Side-chain substitutions in a minibinder against limonene-1,2-epoxide hydrolase

The target was limonene-1,2-epoxide hydrolase from Mycobacteriales.

Target sequence: MGDSENERIVAEFLTALREKDFATAGKLLDDDLVYENVGFPTVRGGRRTIKLFEALTRMGFDVAVHRTATDGDTVLNERTDVLSFGPVRVQFWVCGTFELHDGRITLWRDHFDVFDLTKAIGRGLAGAVVPALRPSFSDAAR

Starting binder sequence: SIEALEEFVEFLIVIFEDVIEILEEQPSDDKSRKFVRLLKEIREFLKEVLRALRELRRIIERQ

Nothing here was measured; all structures and binding effects were computational predictions.

1. For binding to the target, I15V+I22L+K31G was predicted to be highly detrimental. In the parent sequence, I15 met target F85, I22 lay against target R48, K51 and L52, and K31 rested on target F40 and P41. The variant could not be placed reliably. Shortening or reshaping these side chains may have spoiled the fit, and glycine may have destabilized the second helix.

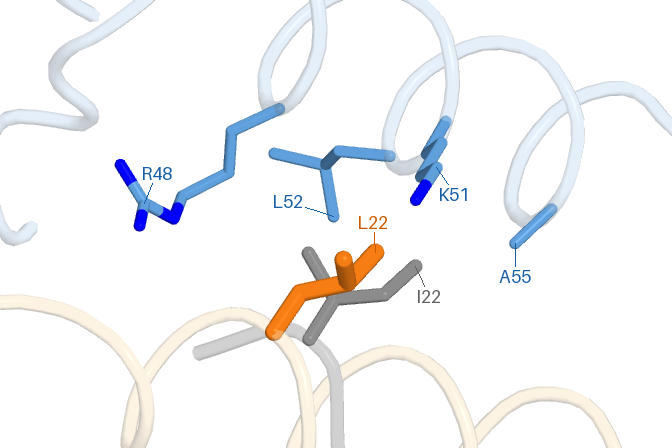
Binder I22L beside target R48, K51, L52 and A55, with the old side chain gray, the new one orange and target residues blue. The close-ups each come from a single predicted structure, whose polar contacts are dashed; only those that persist from model to model count as bonds in the text.

2. Where I22Y+S32M was made, the binder's predicted affinity fell sharply, and no dependable bound arrangement emerged. Both replacements were larger than the originals, so crowding was plausible, either where I22 had met target R48, K51 and L52 or where S32 had met target P41.

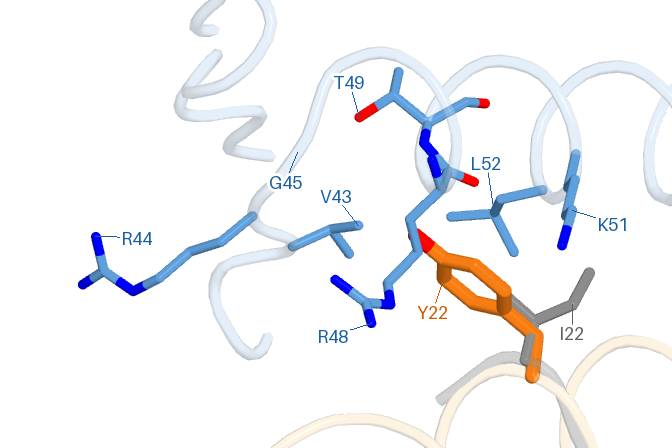
Binder I22Y, overlaid on the parent's pose, near target V43, R48, K51 and L52.

3. Grafting F11V+S32K onto the parent sequence greatly loosened its modelled grip on the target. Valine removed a ring that had reached target R58, M59 and F85, while lysine put a long, charged side chain where serine had adjoined target P41. The variant's placement was too uncertain to show what went missing.

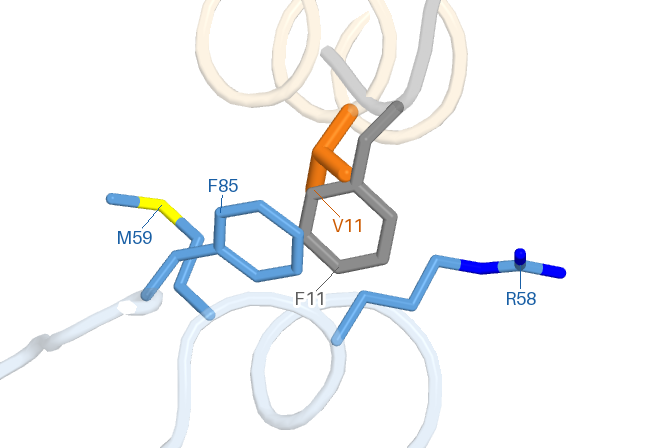
Binder F11V with target R58, M59 and F85.

4. On this prediction, I15F+E25Q+Q26H made binding much weaker, leaving no trustworthy complex. Binder Q26, in the loop, had hydrogen-bonded to the backbone of target T42 and R44, which histidine might not have had the reach or geometry to do. However, the variant also added bulk at binder position 15 and removed a negative charge near target R48 and K51.

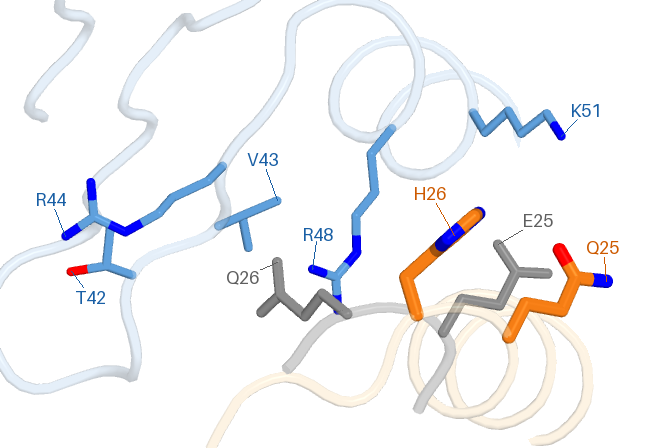
Binder Q26H and E25Q with target T42, V43, R44, R48 and K51.

5. The I15F+D18W+E25Q variant was set against the parent sequence, and its computed binding was far inferior. Tryptophan could not reproduce the salt bridge from binder D18 to target R58. With no credible docking to inspect, the likely causes remained inferences: added aromatic bulk, or less negative charge facing basic target residues.

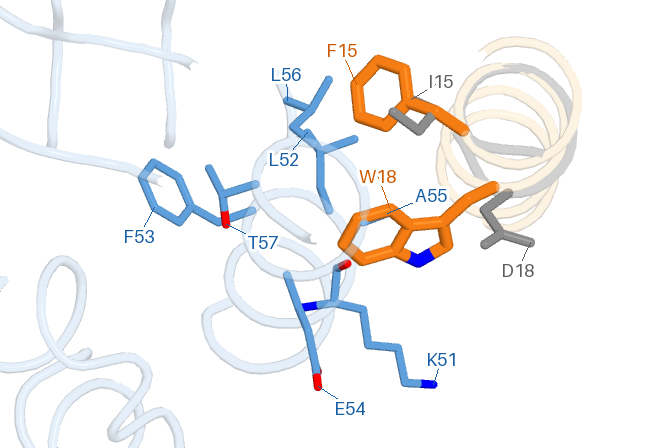
Binder D18W and I15F, overlaid on the parent's pose, near target K51, L52, A55 and L56.

6. For predicted binding, K31L+F35L was strongly detrimental. Both original side chains had leaned on target F40 and P41, and the variant found no convincing position. Leucine was hydrophobic, but perhaps lacked the reach of lysine or the flat face that phenylalanine offered to proline and aromatic rings.

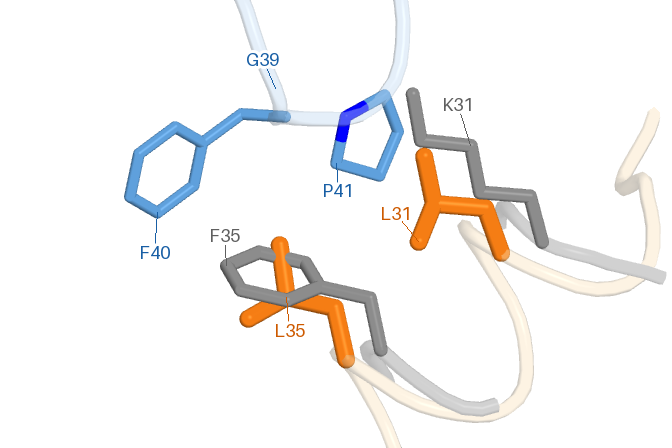
Binder K31L and F35L with target G39, F40 and P41.

7. Where F11V+V14L+S32I was made, the expected affinity slipped. Binder V11 kept target M59 but lost R58 and F85, L14 only grazed target R58, and I32 made less contact with target P41 than serine had. Binder L12 picked up target F85, while K31 let go of target F40. The new packing apparently did not cover the losses.

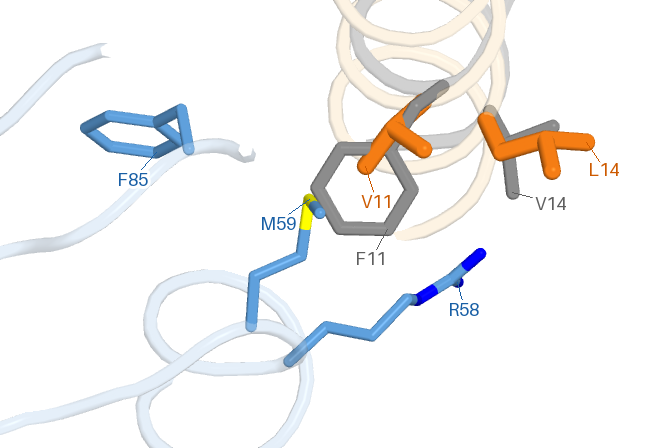
Binder F11V and V14L with target R58, M59 and F85.

8. Grafting A4F+F11V+L23F onto the parent sequence, still the starting design, improved its predicted grip. A4 had made no lasting contact, whereas F4 reached target F85, P87 and V88. L23 had merely brushed target V43, whereas F23 settled against both P41 and V43. Binder V11 kept target R58 and F85 but lost M59. The new rings probably buried more nonpolar surface at both ends of the first helix, though neither was tested alone. This variant became the parent sequence.

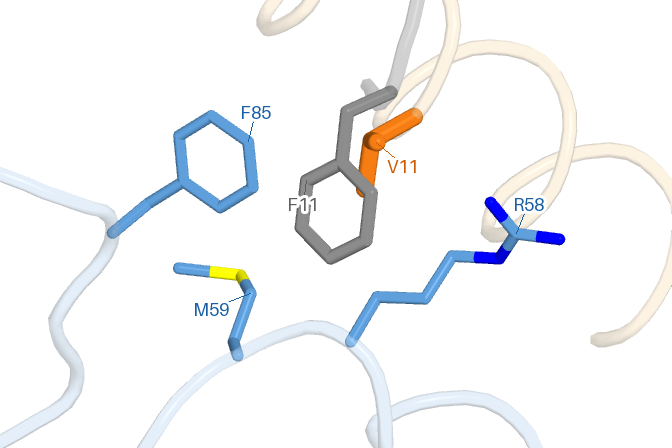
Binder F11V alongside target R58, M59 and F85.

9. On this prediction, V14L+S32I made binding stronger. Binder L14 gained a glancing contact with target R58, and I32 skimmed target P41 much as serine had, so the contacts did not explain the gain. The same pair had accompanied F11V in variant 7, which lacked F4 and F23, a reminder that a losing combination can contain useful substitutions. Both were carried into the new parent sequence.

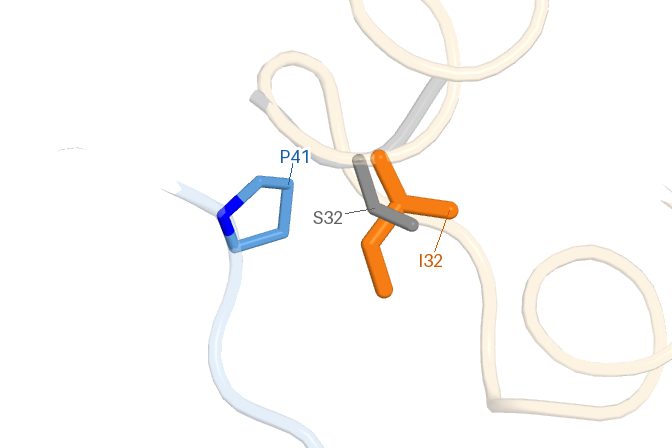
Binder S32I with target P41.

10. Set against the updated parent sequence, E7R+E25D showed inferior computed binding. Binder E7 had lain against target F85, which R7 hardly reached. The shorter D25 traded a salt bridge with target K51 for a salt bridge and a backbone hydrogen bond with target R48. Binder I15 shifted from target L56 to R58, and D18 paired with that arginine. The new polar contacts seemingly did not repay the lost packing.

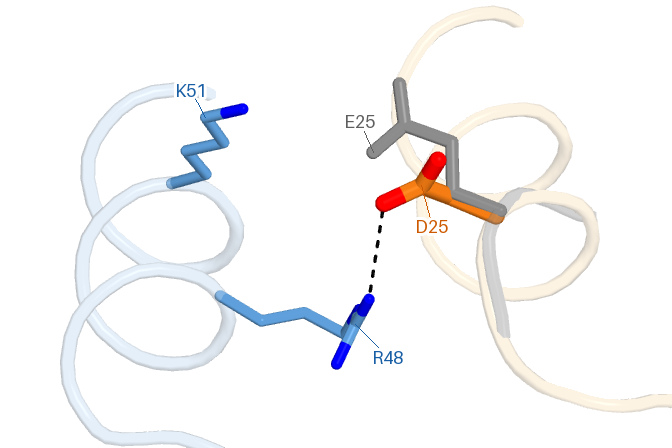
Binder E25D with target R48 and K51.

11. For binding to the target, K31E+E44K+A52E was predicted to be about neutral. Binder E31 stayed against target P41 but gave up lysine's packing and backbone hydrogen bond with target F40, suggesting that these were dispensable here. Binder positions 44 and 52 had no persistent target contact before or after. The parent sequence was retained.

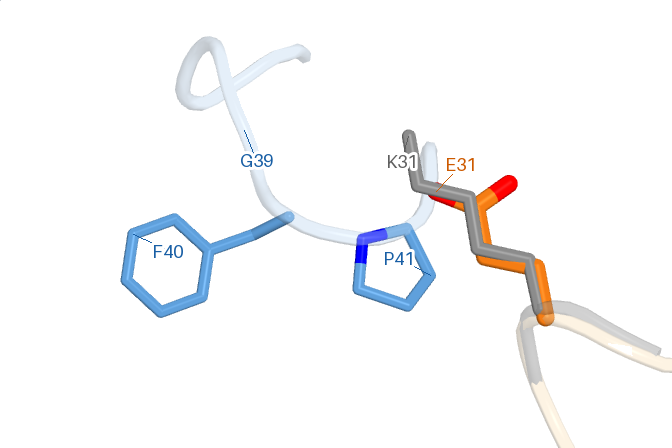
Binder K31E with target G39, F40 and P41.

12. Where E3R+E7R was made, modelled affinity declined. Binder position 3 stayed clear of the target, R7 again nearly lost target F85, and I15 again moved from target L56 to R58. The resemblance to variant 10 pointed toward E7R, although either charge reversal could have hurt, since positive charge is generally unfavorable near a helix's N-terminus.

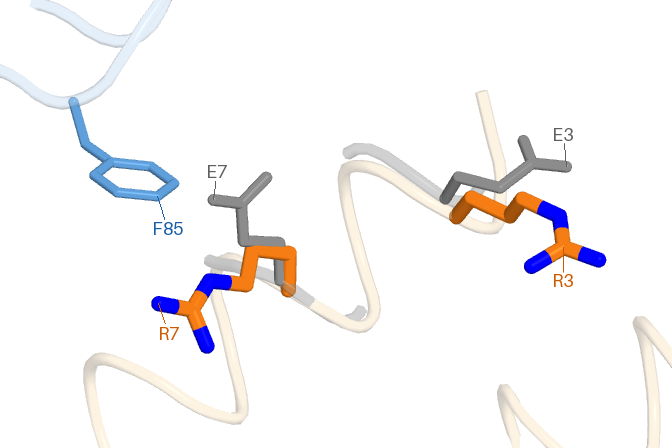
Binder E7R and E3R with target F85.

13. Grafting F8V+Q26Y onto the parent sequence severely loosened its predicted grip, and no reliable complex resulted. Valine removed the ring that had covered target F85 and V88, while tyrosine replaced the glutamine bonded to the backbone of target T42 and R44. Either loss could have been responsible.

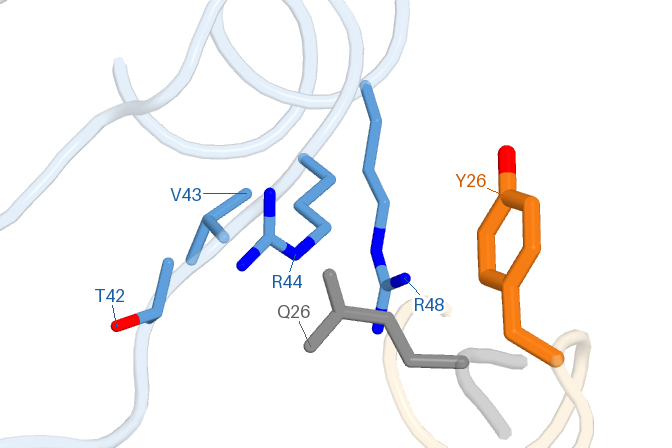
Binder Q26Y with target T42, V43, R44 and R48.

14. On this prediction, F8R+I15V+F23L made binding far weaker. Binder R8 met target F85 and G86 but lost V88, V15 exchanged target L56 and M59 for R58, and L23 kept only a faint touch on target V43. Binder F4 also came away from target F85 and V88. Hydrophobic contact thinned along the first helix, which probably accounted for the size of the drop.

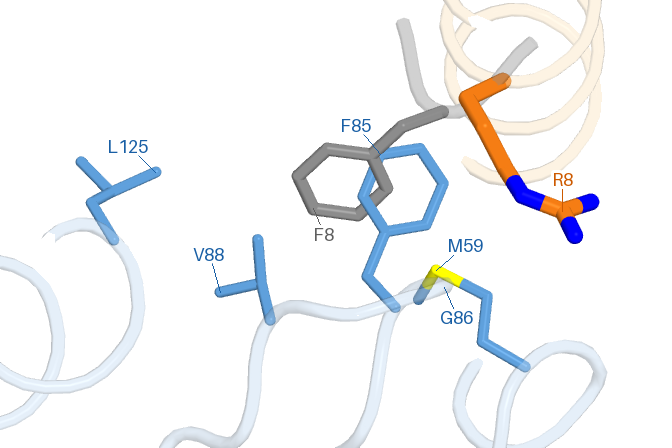
Binder F8R with target M59, F85, G86, V88 and L125.

15. Relative to the parent sequence, the I15V+E25I variant greatly reduced predicted binding. The smaller V15 held target L56 but lost M59. Binder I25 could not form the salt bridge to target K51 and scarcely reached R48, while binder K31 detached from target F40. Poorer packing and the missing charge pair may both have contributed.

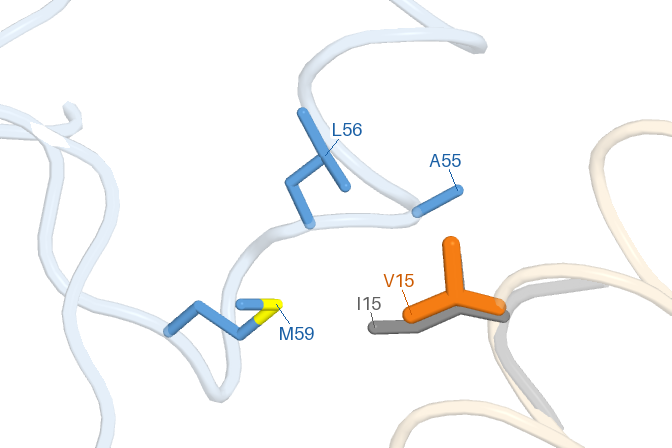
Binder I15V with target A55, L56 and M59.

16. The F4M+E25D variant was compared with the parent sequence, and its modelled binding was inferior. The flexible M4 held none of the ring's contacts with target F85, P87 and V88, and binder E7 and V11 also lost target F85. Binder D25 again paired with target R48 instead of K51. Uncovering the target's F85 patch seemed a likely cost.

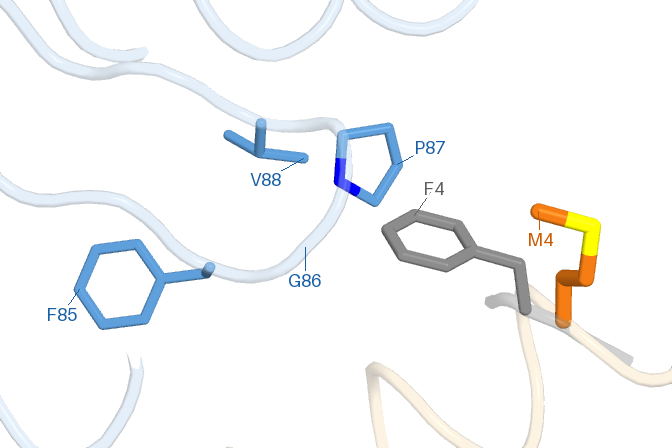
Binder F4M with target F85, G86, P87 and V88.

17. For computed binding, F4M+L14E+K31E was detrimental. Binder E14 gained a salt bridge with target R58, but M4 again disengaged, and E7 and V11 again left target F85. Binder E31 kept only target P41. Because K31E had been tolerated in variant 11, the lost ring was the likelier cause, though L14E could not be excluded.

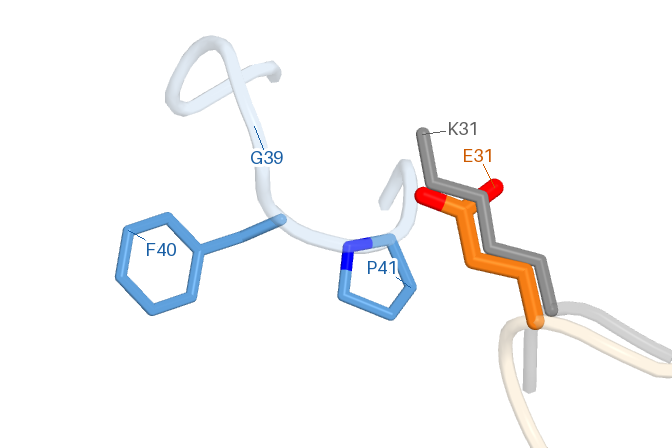
Binder K31E alongside target G39, F40 and P41.

18. Where F8L+E44K was made, predicted affinity slipped. Binder L8 retained target F85 but no longer reached V88, and I15 moved from target L56 to R58. Binder K44 lay outside the interface and had been tolerated in variant 11, so leucine was probably an inadequate replacement for the ring at position 8.

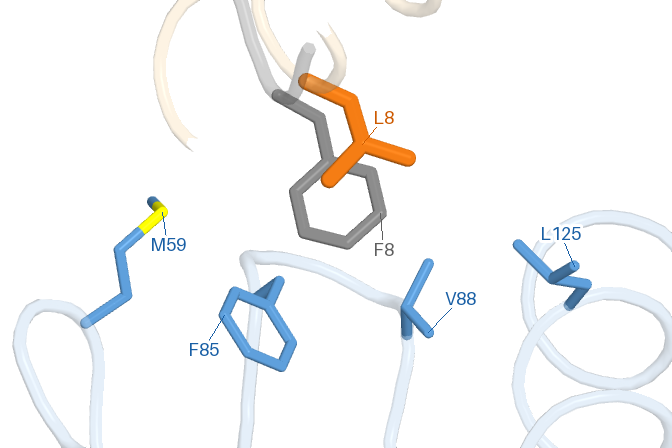
Binder F8L with target M59, F85, V88 and L125.

The best design overall was variant 9, carrying A4F+F11V+V14L+L23F+S32I. Its predicted binding was far better than that of the starting design, and its interface was modelled with confidence.

Final binder sequence: SIEFLEEFVEVLILIFEDVIEIFEEQPSDDKIRKFVRLLKEIREFLKEVLRALRELRRIIERQ

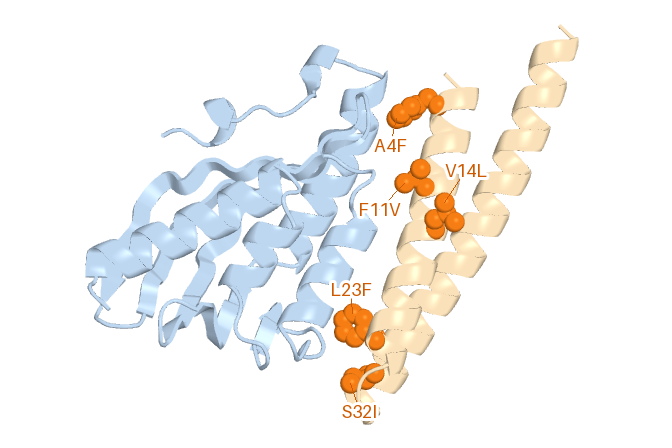
The whole final complex, with the target pale blue, the binder pale orange and side chains that differ from the start as orange spheres.

The predictions favored aromatic side chains on two nonpolar regions of the target. Binder F4 and F8 covered the patch formed by target F85, P87 and V88, supported by binder E7 and V11. Binder F23 and F35 covered the loop bearing target F40, P41 and V43. Between these regions, the aliphatic binder residues I15, V19 and I22 followed target L52, L56 and M59. The favored polar residues were binder Q26, for the backbone of target T42 and R44, and binder E25, for target K51. Binder L14 and I32 helped as a pair despite their marginal contacts.

The predictions disfavored variants that replaced the rings at binder positions 4, 8, 23 or 35, resized I15, put arginine at position 7, or altered I22, E25 or Q26. A new salt bridge to target R48 or R58 did not rescue variants that lost hydrophobic packing, whereas charge changes at binder positions 31, 44 and 52 were tolerated together. Every variant combined substitutions, so these preferences for individual positions remained inferences.